The starting design was a 75-residue minibinder that laid its first helix across an F5/8 type C domain-containing protein from Chlamydomonadaceae.

Target: MKDYARAENGGQIVMASCGDERFPPDNILDGKDDTFWMTTGMFPQDFIIKLENLVKISKITTLSFSIKRICVEKSEQENAASFEKVFETDLTARGDRMQTEVHQVNIKARFLRFSILSGHGEFATVNRVSVVGELEDGTPATEEF

Starting binder: DEDDAGLPPLTEQEAAIALLAALDAGSPRKFKRYVKRVQRQTGKSVDEIRAIFFERFPPLTPDDRAKANAMFDAQ

Helix 1 rested on the target's Phe23, Phe36, Phe65 and Phe123, while the loop before it hydrogen-bonded to target Arg97. The binder's Arg37 and Arg56 formed salt bridges with target Asp96 and Asp34, respectively. All structures and outcomes here were computed, and no binder was ever made or assayed. Each trial put swaps into the best binder so far, called the template.

The first trial combined Q13I and D24E in helix 1. Gln13 had hydrogen-bonded to the backbone of target Asp33 and touched Asp34; Asp24 had leaned on target Phe123. The pair yielded a much tighter predicted binder, which became the template. Ile13 packed against target Asp34 and Phe36, while Glu24 kept its contact and gained a salt bridge to target Arg22. Added nonpolar contact and a longer-reaching acid may both have helped.

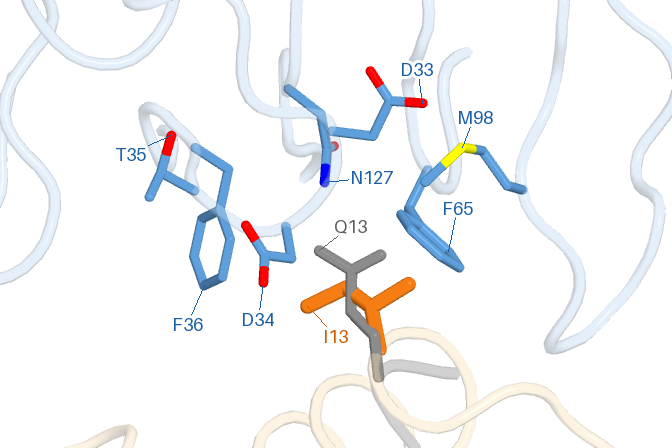
Q13I near target Asp34 and Phe36, with the old side chain gray, the new orange and target residues blue. These views use one predicted model apiece and draw its polar contacts as dashes; some don't hold up in repeat predictions, and the text doesn't count them.

F57G and L60V shrank two loop residues: Phe57 had lain against target Phe23 and Phe36, and Leu60 against target Glu21 and Arg22. The swaps were expected to weaken the complex greatly. No reliable pose emerged, but glycine plausibly left the two aromatic rings uncovered.

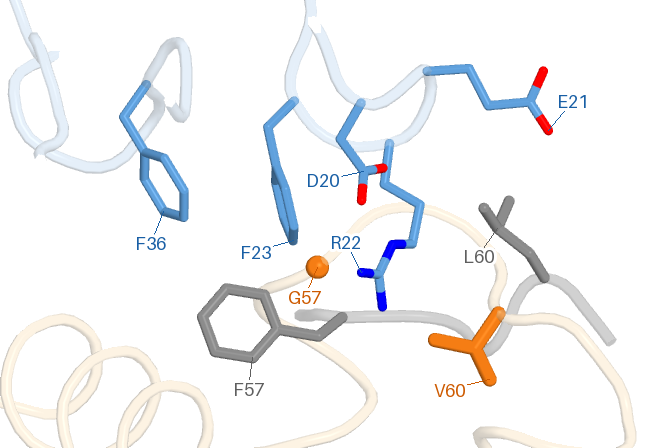
F57G and L60V, overlaid on the earlier pose, near target Arg22, Phe23 and Phe36.

R56E, F57W and L60N changed the same pair along with Arg56, the partner of target Asp34. Predicted affinity fell steeply. Trp57 still met both phenylalanines and Asn60 touched target Arg22, but Glu56 made no lasting contact. Replacing a salt bridge with a like charge was a likely cost.

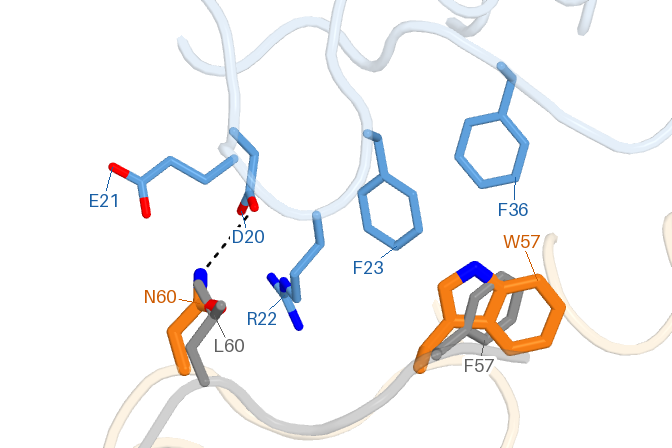
F57W and L60N near target Arg22, Phe23 and Phe36.

E14D came with L60W, in the loop beside target Arg22. Glu14, in helix 1, had touched target Phe65, formed a salt bridge with Arg97 and hydrogen-bonded to the Met98 backbone. Modelled binding dropped sharply. With no dependable pose, a shortened acid and an oversized ring both remained suspects.

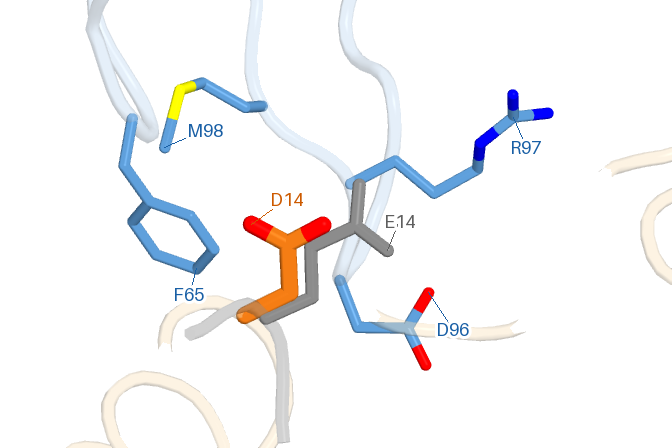
E14D near target Phe65, Arg97 and Met98.

P8A and F57K replaced a loop proline whose backbone bonded to target Arg97, and the ring on target Phe23 and Phe36. They yielded a far looser predicted binder, with no trustworthy placement. Lysine probably suited that nonpolar patch poorly, and alanine may have loosened the loop.

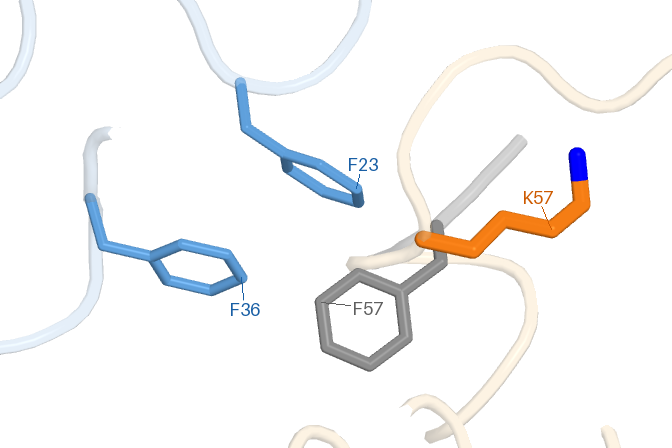
F57K, overlaid on the earlier pose, near target Phe23 and Phe36.

I17L and F57M altered two residues sharing target Phe36; Ile17, in helix 1, also touched target Phe65. The complex was expected to be much weaker. Both swaps preserved nonpolar character, so shape may have mattered, though the pose was too uncertain to tell.

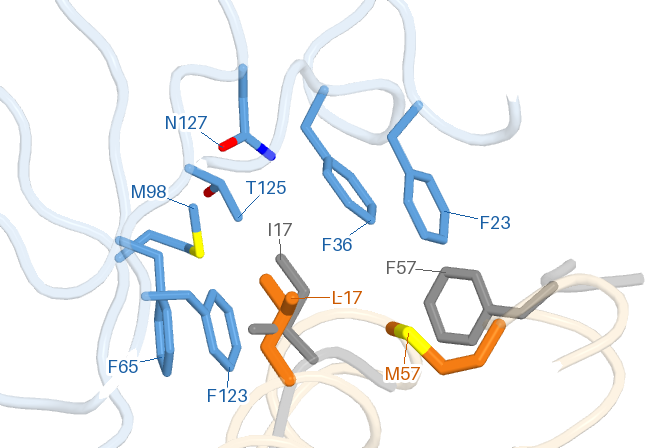
I17L and F57M near target Phe23, Phe36 and Phe65.

E14D returned with L60F, changing the residues beside target Arg97 and Arg22, respectively. Computed affinity fell a long way, again without a settled pose. Both trials with this acid had also put a ring at position 60, so the effects could not be separated.

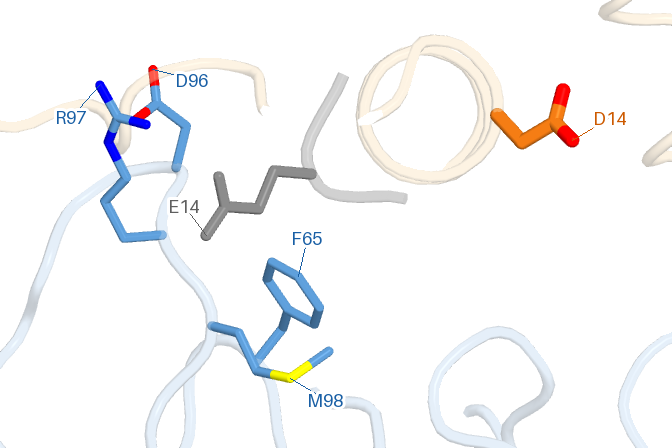
E14D, overlaid on the earlier pose, near target Arg97 and Met98.

I13V trimmed the side chain on target Asp34 and Phe36, while A21F enlarged a helix 1 residue touching only target Phe123. Predicted binding rose, and this became the template. Val13 retained just the Asp34 contact, but Phe21 spread across target Met38, Phe65, Phe123, Ala124 and Thr125. Filling that largely nonpolar surface seemed the likelier source of the gain.

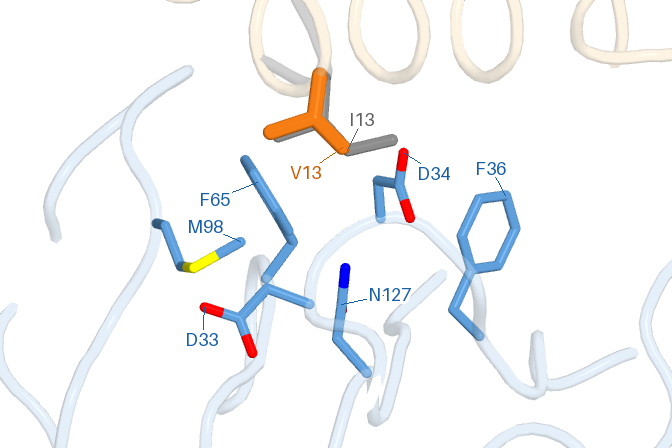
I13V near target Asp34 and Phe36.

I17L and F57M were retried on this template, again at the residues flanking target Phe36. They yielded a much looser modelled binder. Leu17 kept its predecessor's partners, whereas Met57 lost target Phe23. Elsewhere, binder Tyr34 lost its hydrogen bond to target Asp96 and binder Asp64 paired with target Arg22, suggesting a shifted fit.

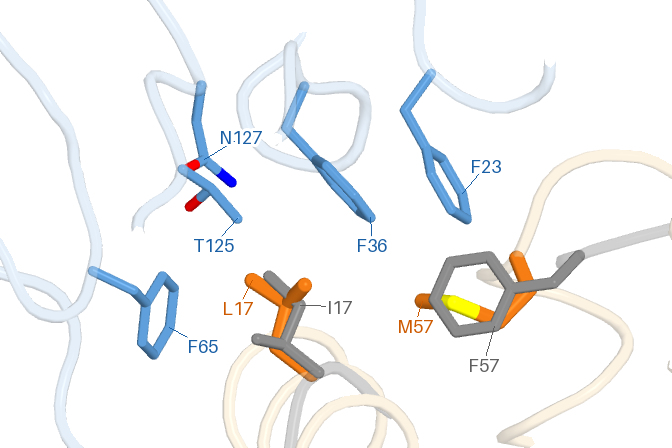
I17L and F57M near target Phe23, Phe36 and Phe65.

L7M changed a loop residue that only grazed target Arg97, and F21W enlarged the ring lying between target Met38, Phe65 and Phe123. These swaps were expected to weaken the complex considerably. Met7 stayed peripheral, while Trp21 gained target Ser66 but lost Met38 and Ala124. The larger ring probably could not settle where phenylalanine had.

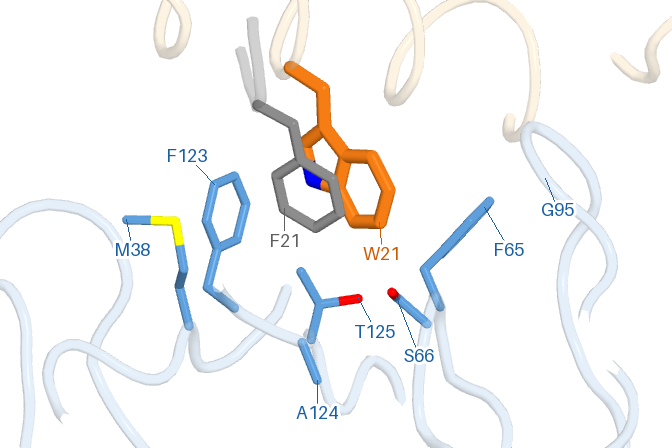
F21W near target Met38, Phe65, Ser66 and Phe123.

E14H replaced the acid paired with target Arg97, and A18N a helix 1 residue that just brushed target Asp96. Predicted affinity fell heavily. No convincing pose was found, but histidine could not have supplied the negative charge that arginine favors.

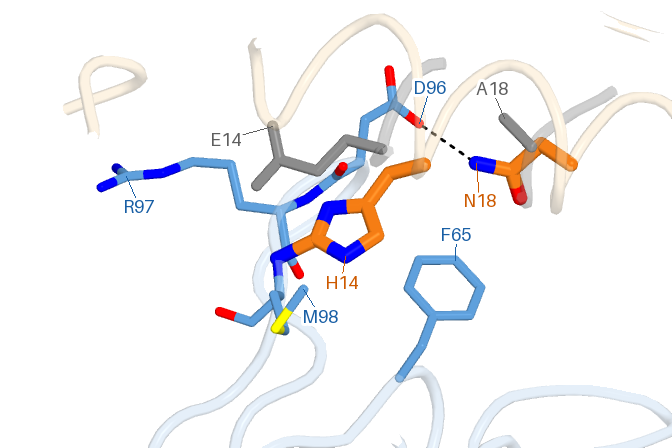
E14H and A18N near target Phe65, Asp96 and Arg97.

A5D changed a loop residue with no stable contact, while I17L revisited the site on target Phe36 and Phe65. Computed binding dropped greatly. Asp5 stayed clear of the target and Leu17 kept the same partners, so the contacts offered no explanation. The recurring losses with leucine suggested that isoleucine's branching fitted better.

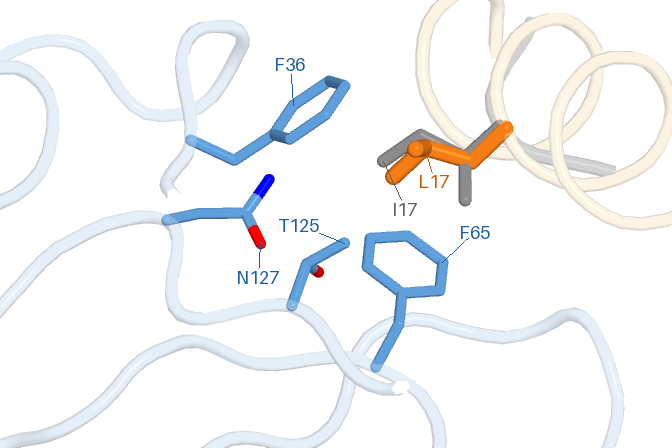
I17L near target Phe36 and Phe65.

A18L, F57M and P59A changed the alanine skimming target Asp96, the ring on target Phe23 and Phe36, and a loop proline without a regular partner. They yielded a tighter predicted binder, the next template. Leu18 packed on target Phe65 and Asp96, Met57 held both phenylalanines, and Ala59 and neighboring Thr61 met target Arg22. The added packing plausibly helped, although no swap was isolated. Methionine's tolerance here cast further suspicion on I17L in the earlier pairings.

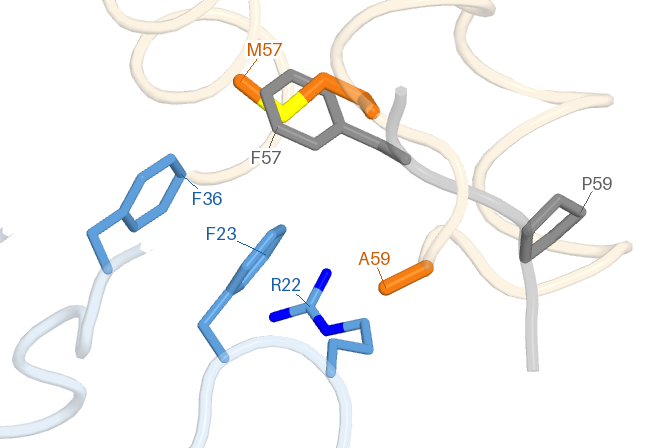
F57M and P59A near target Arg22, Phe23 and Phe36.

V13Y enlarged a residue now touching target Asp34 and Met98, and E14Q neutralized the partner of target Arg97. The complex was expected to weaken drastically. Its pose was unresolved; crowding by tyrosine or loss of the charge could have been responsible.

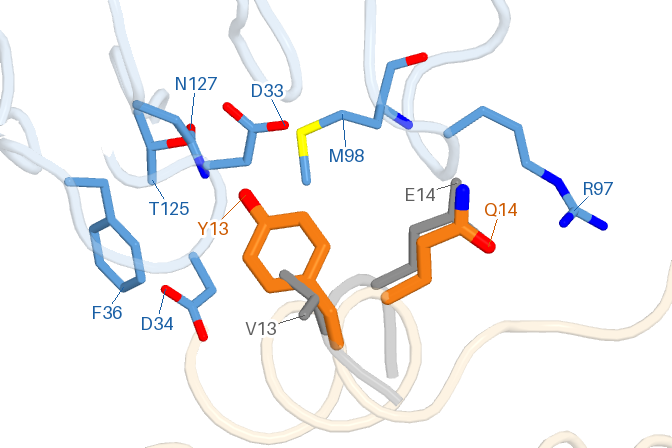
V13Y and E14Q, overlaid on the earlier pose, near target Asp34, Arg97 and Met98.

L7M and E14W replaced the leucine now resting on target Arg94 and the glutamate bonded to target Arg97 and Met98. Modelled affinity plunged, and the binder could not be placed reliably. A bulky, uncharged ring was presumably a poor substitute for the acid.

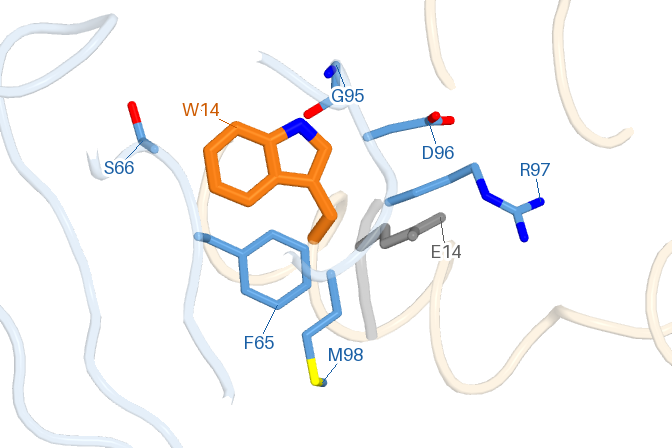
E14W near target Phe65, Arg97 and Met98.

D3Y and L10I lay in the opening loop, where Asp3 had scarcely reached target Arg94 and Leu10 had packed on target Arg97. Predicted binding stayed about level, and the template stood. Tyr3 remained marginal and Ile10 only brushed its arginine, suggesting that these side chains contributed little.

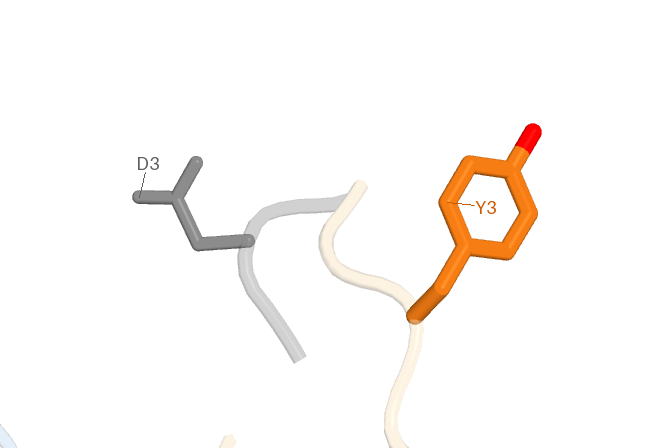
D3Y, with the old binder overlaid on the new pose and no target residue near enough to draw.

I17W and F21W enlarged two helix 1 residues that shared target Phe65. They yielded a far looser computed binder. Trp17 left target Phe36 for Ser66 while keeping Phe65, and Trp21 retained only target Phe123. Binder Leu18 and Leu20 also lost contacts, as though the bulk had displaced the helix.

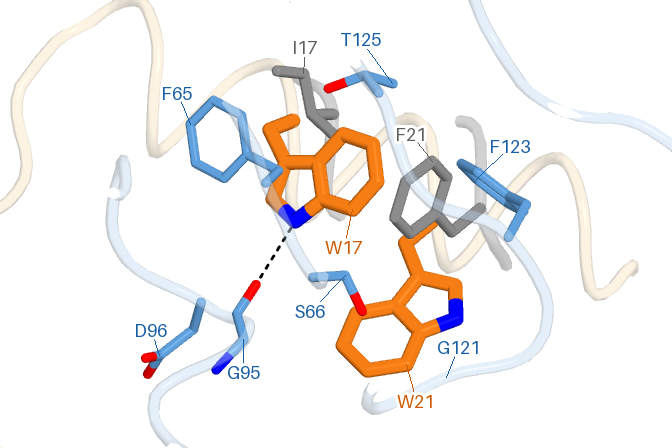
I17W and F21W near target Phe65, Ser66 and Phe123.

L7H replaced the leucine on target Arg94, and E14D shortened the acid bridging to target Arg97. The complex was expected to be essentially unchanged, so the template was kept. Asp14 preserved the hydrogen bond to the target's Met98 backbone but lost the salt bridge. Binder Asp4 paired with Arg97 instead, and His7 touched target Arg94, Gly95 and Arg97, perhaps compensating. Aspartate was therefore tolerable here, leaving the rings at position 60 or the older template as possible causes of its earlier losses.

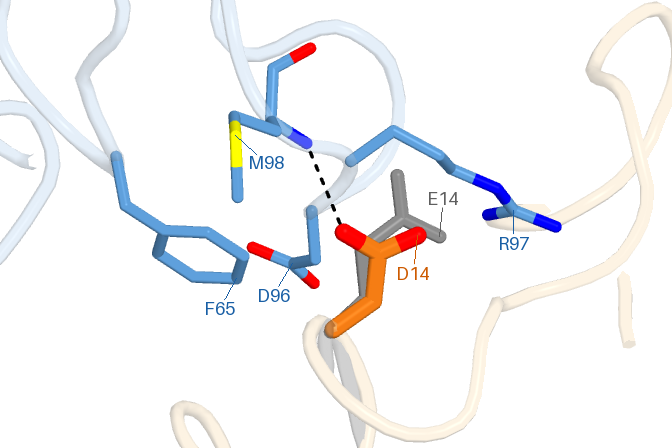
E14D near target Phe65, Arg97 and Met98.

The best design overall carried Q13V, A18L, A21F, D24E, F57M and P59A. It had a confidently modelled interface and was predicted to bind far better than the start.

Final binder: DEDDAGLPPLTEVEAAILLLFALEAGSPRKFKRYVKRVQRQTGKSVDEIRAIFFERMPALTPDDRAKANAMFDAQ

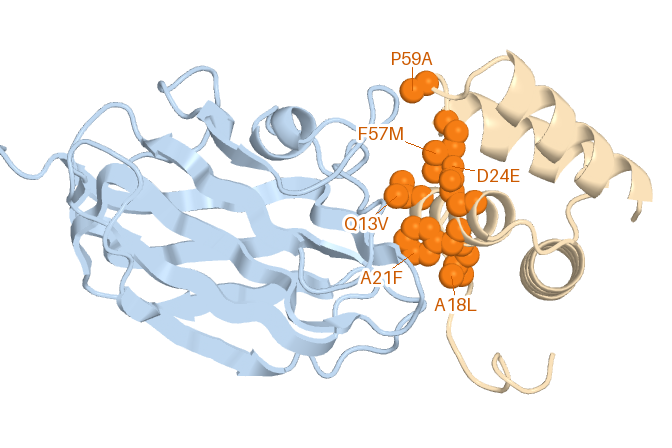
The final complex, with the target pale blue, the binder pale orange and changed side chains as orange spheres.

The predictions favored a closely fitted nonpolar face over the target's phenylalanines: binder Ile17, Leu18, Leu20 and Phe21, with valine or isoleucine at 13 and phenylalanine or methionine at 57. Around it, they favored complementary charges: an acid at 14 near target Arg97, Glu24 toward target Arg22, and Arg56 toward target Asp34. The best design also kept the backbone bonds from binder Pro8 and Pro9 to Arg97, and binder Arg37's bridge to target Asp96.

The swaps to avoid, judging from predictions that always involved combined changes, were tryptophan at 17 or 21, leucine at 17, uncharged residues at 14, charge reversal at 56, glycine or lysine at 57, and possibly aromatic rings at 13 or 60.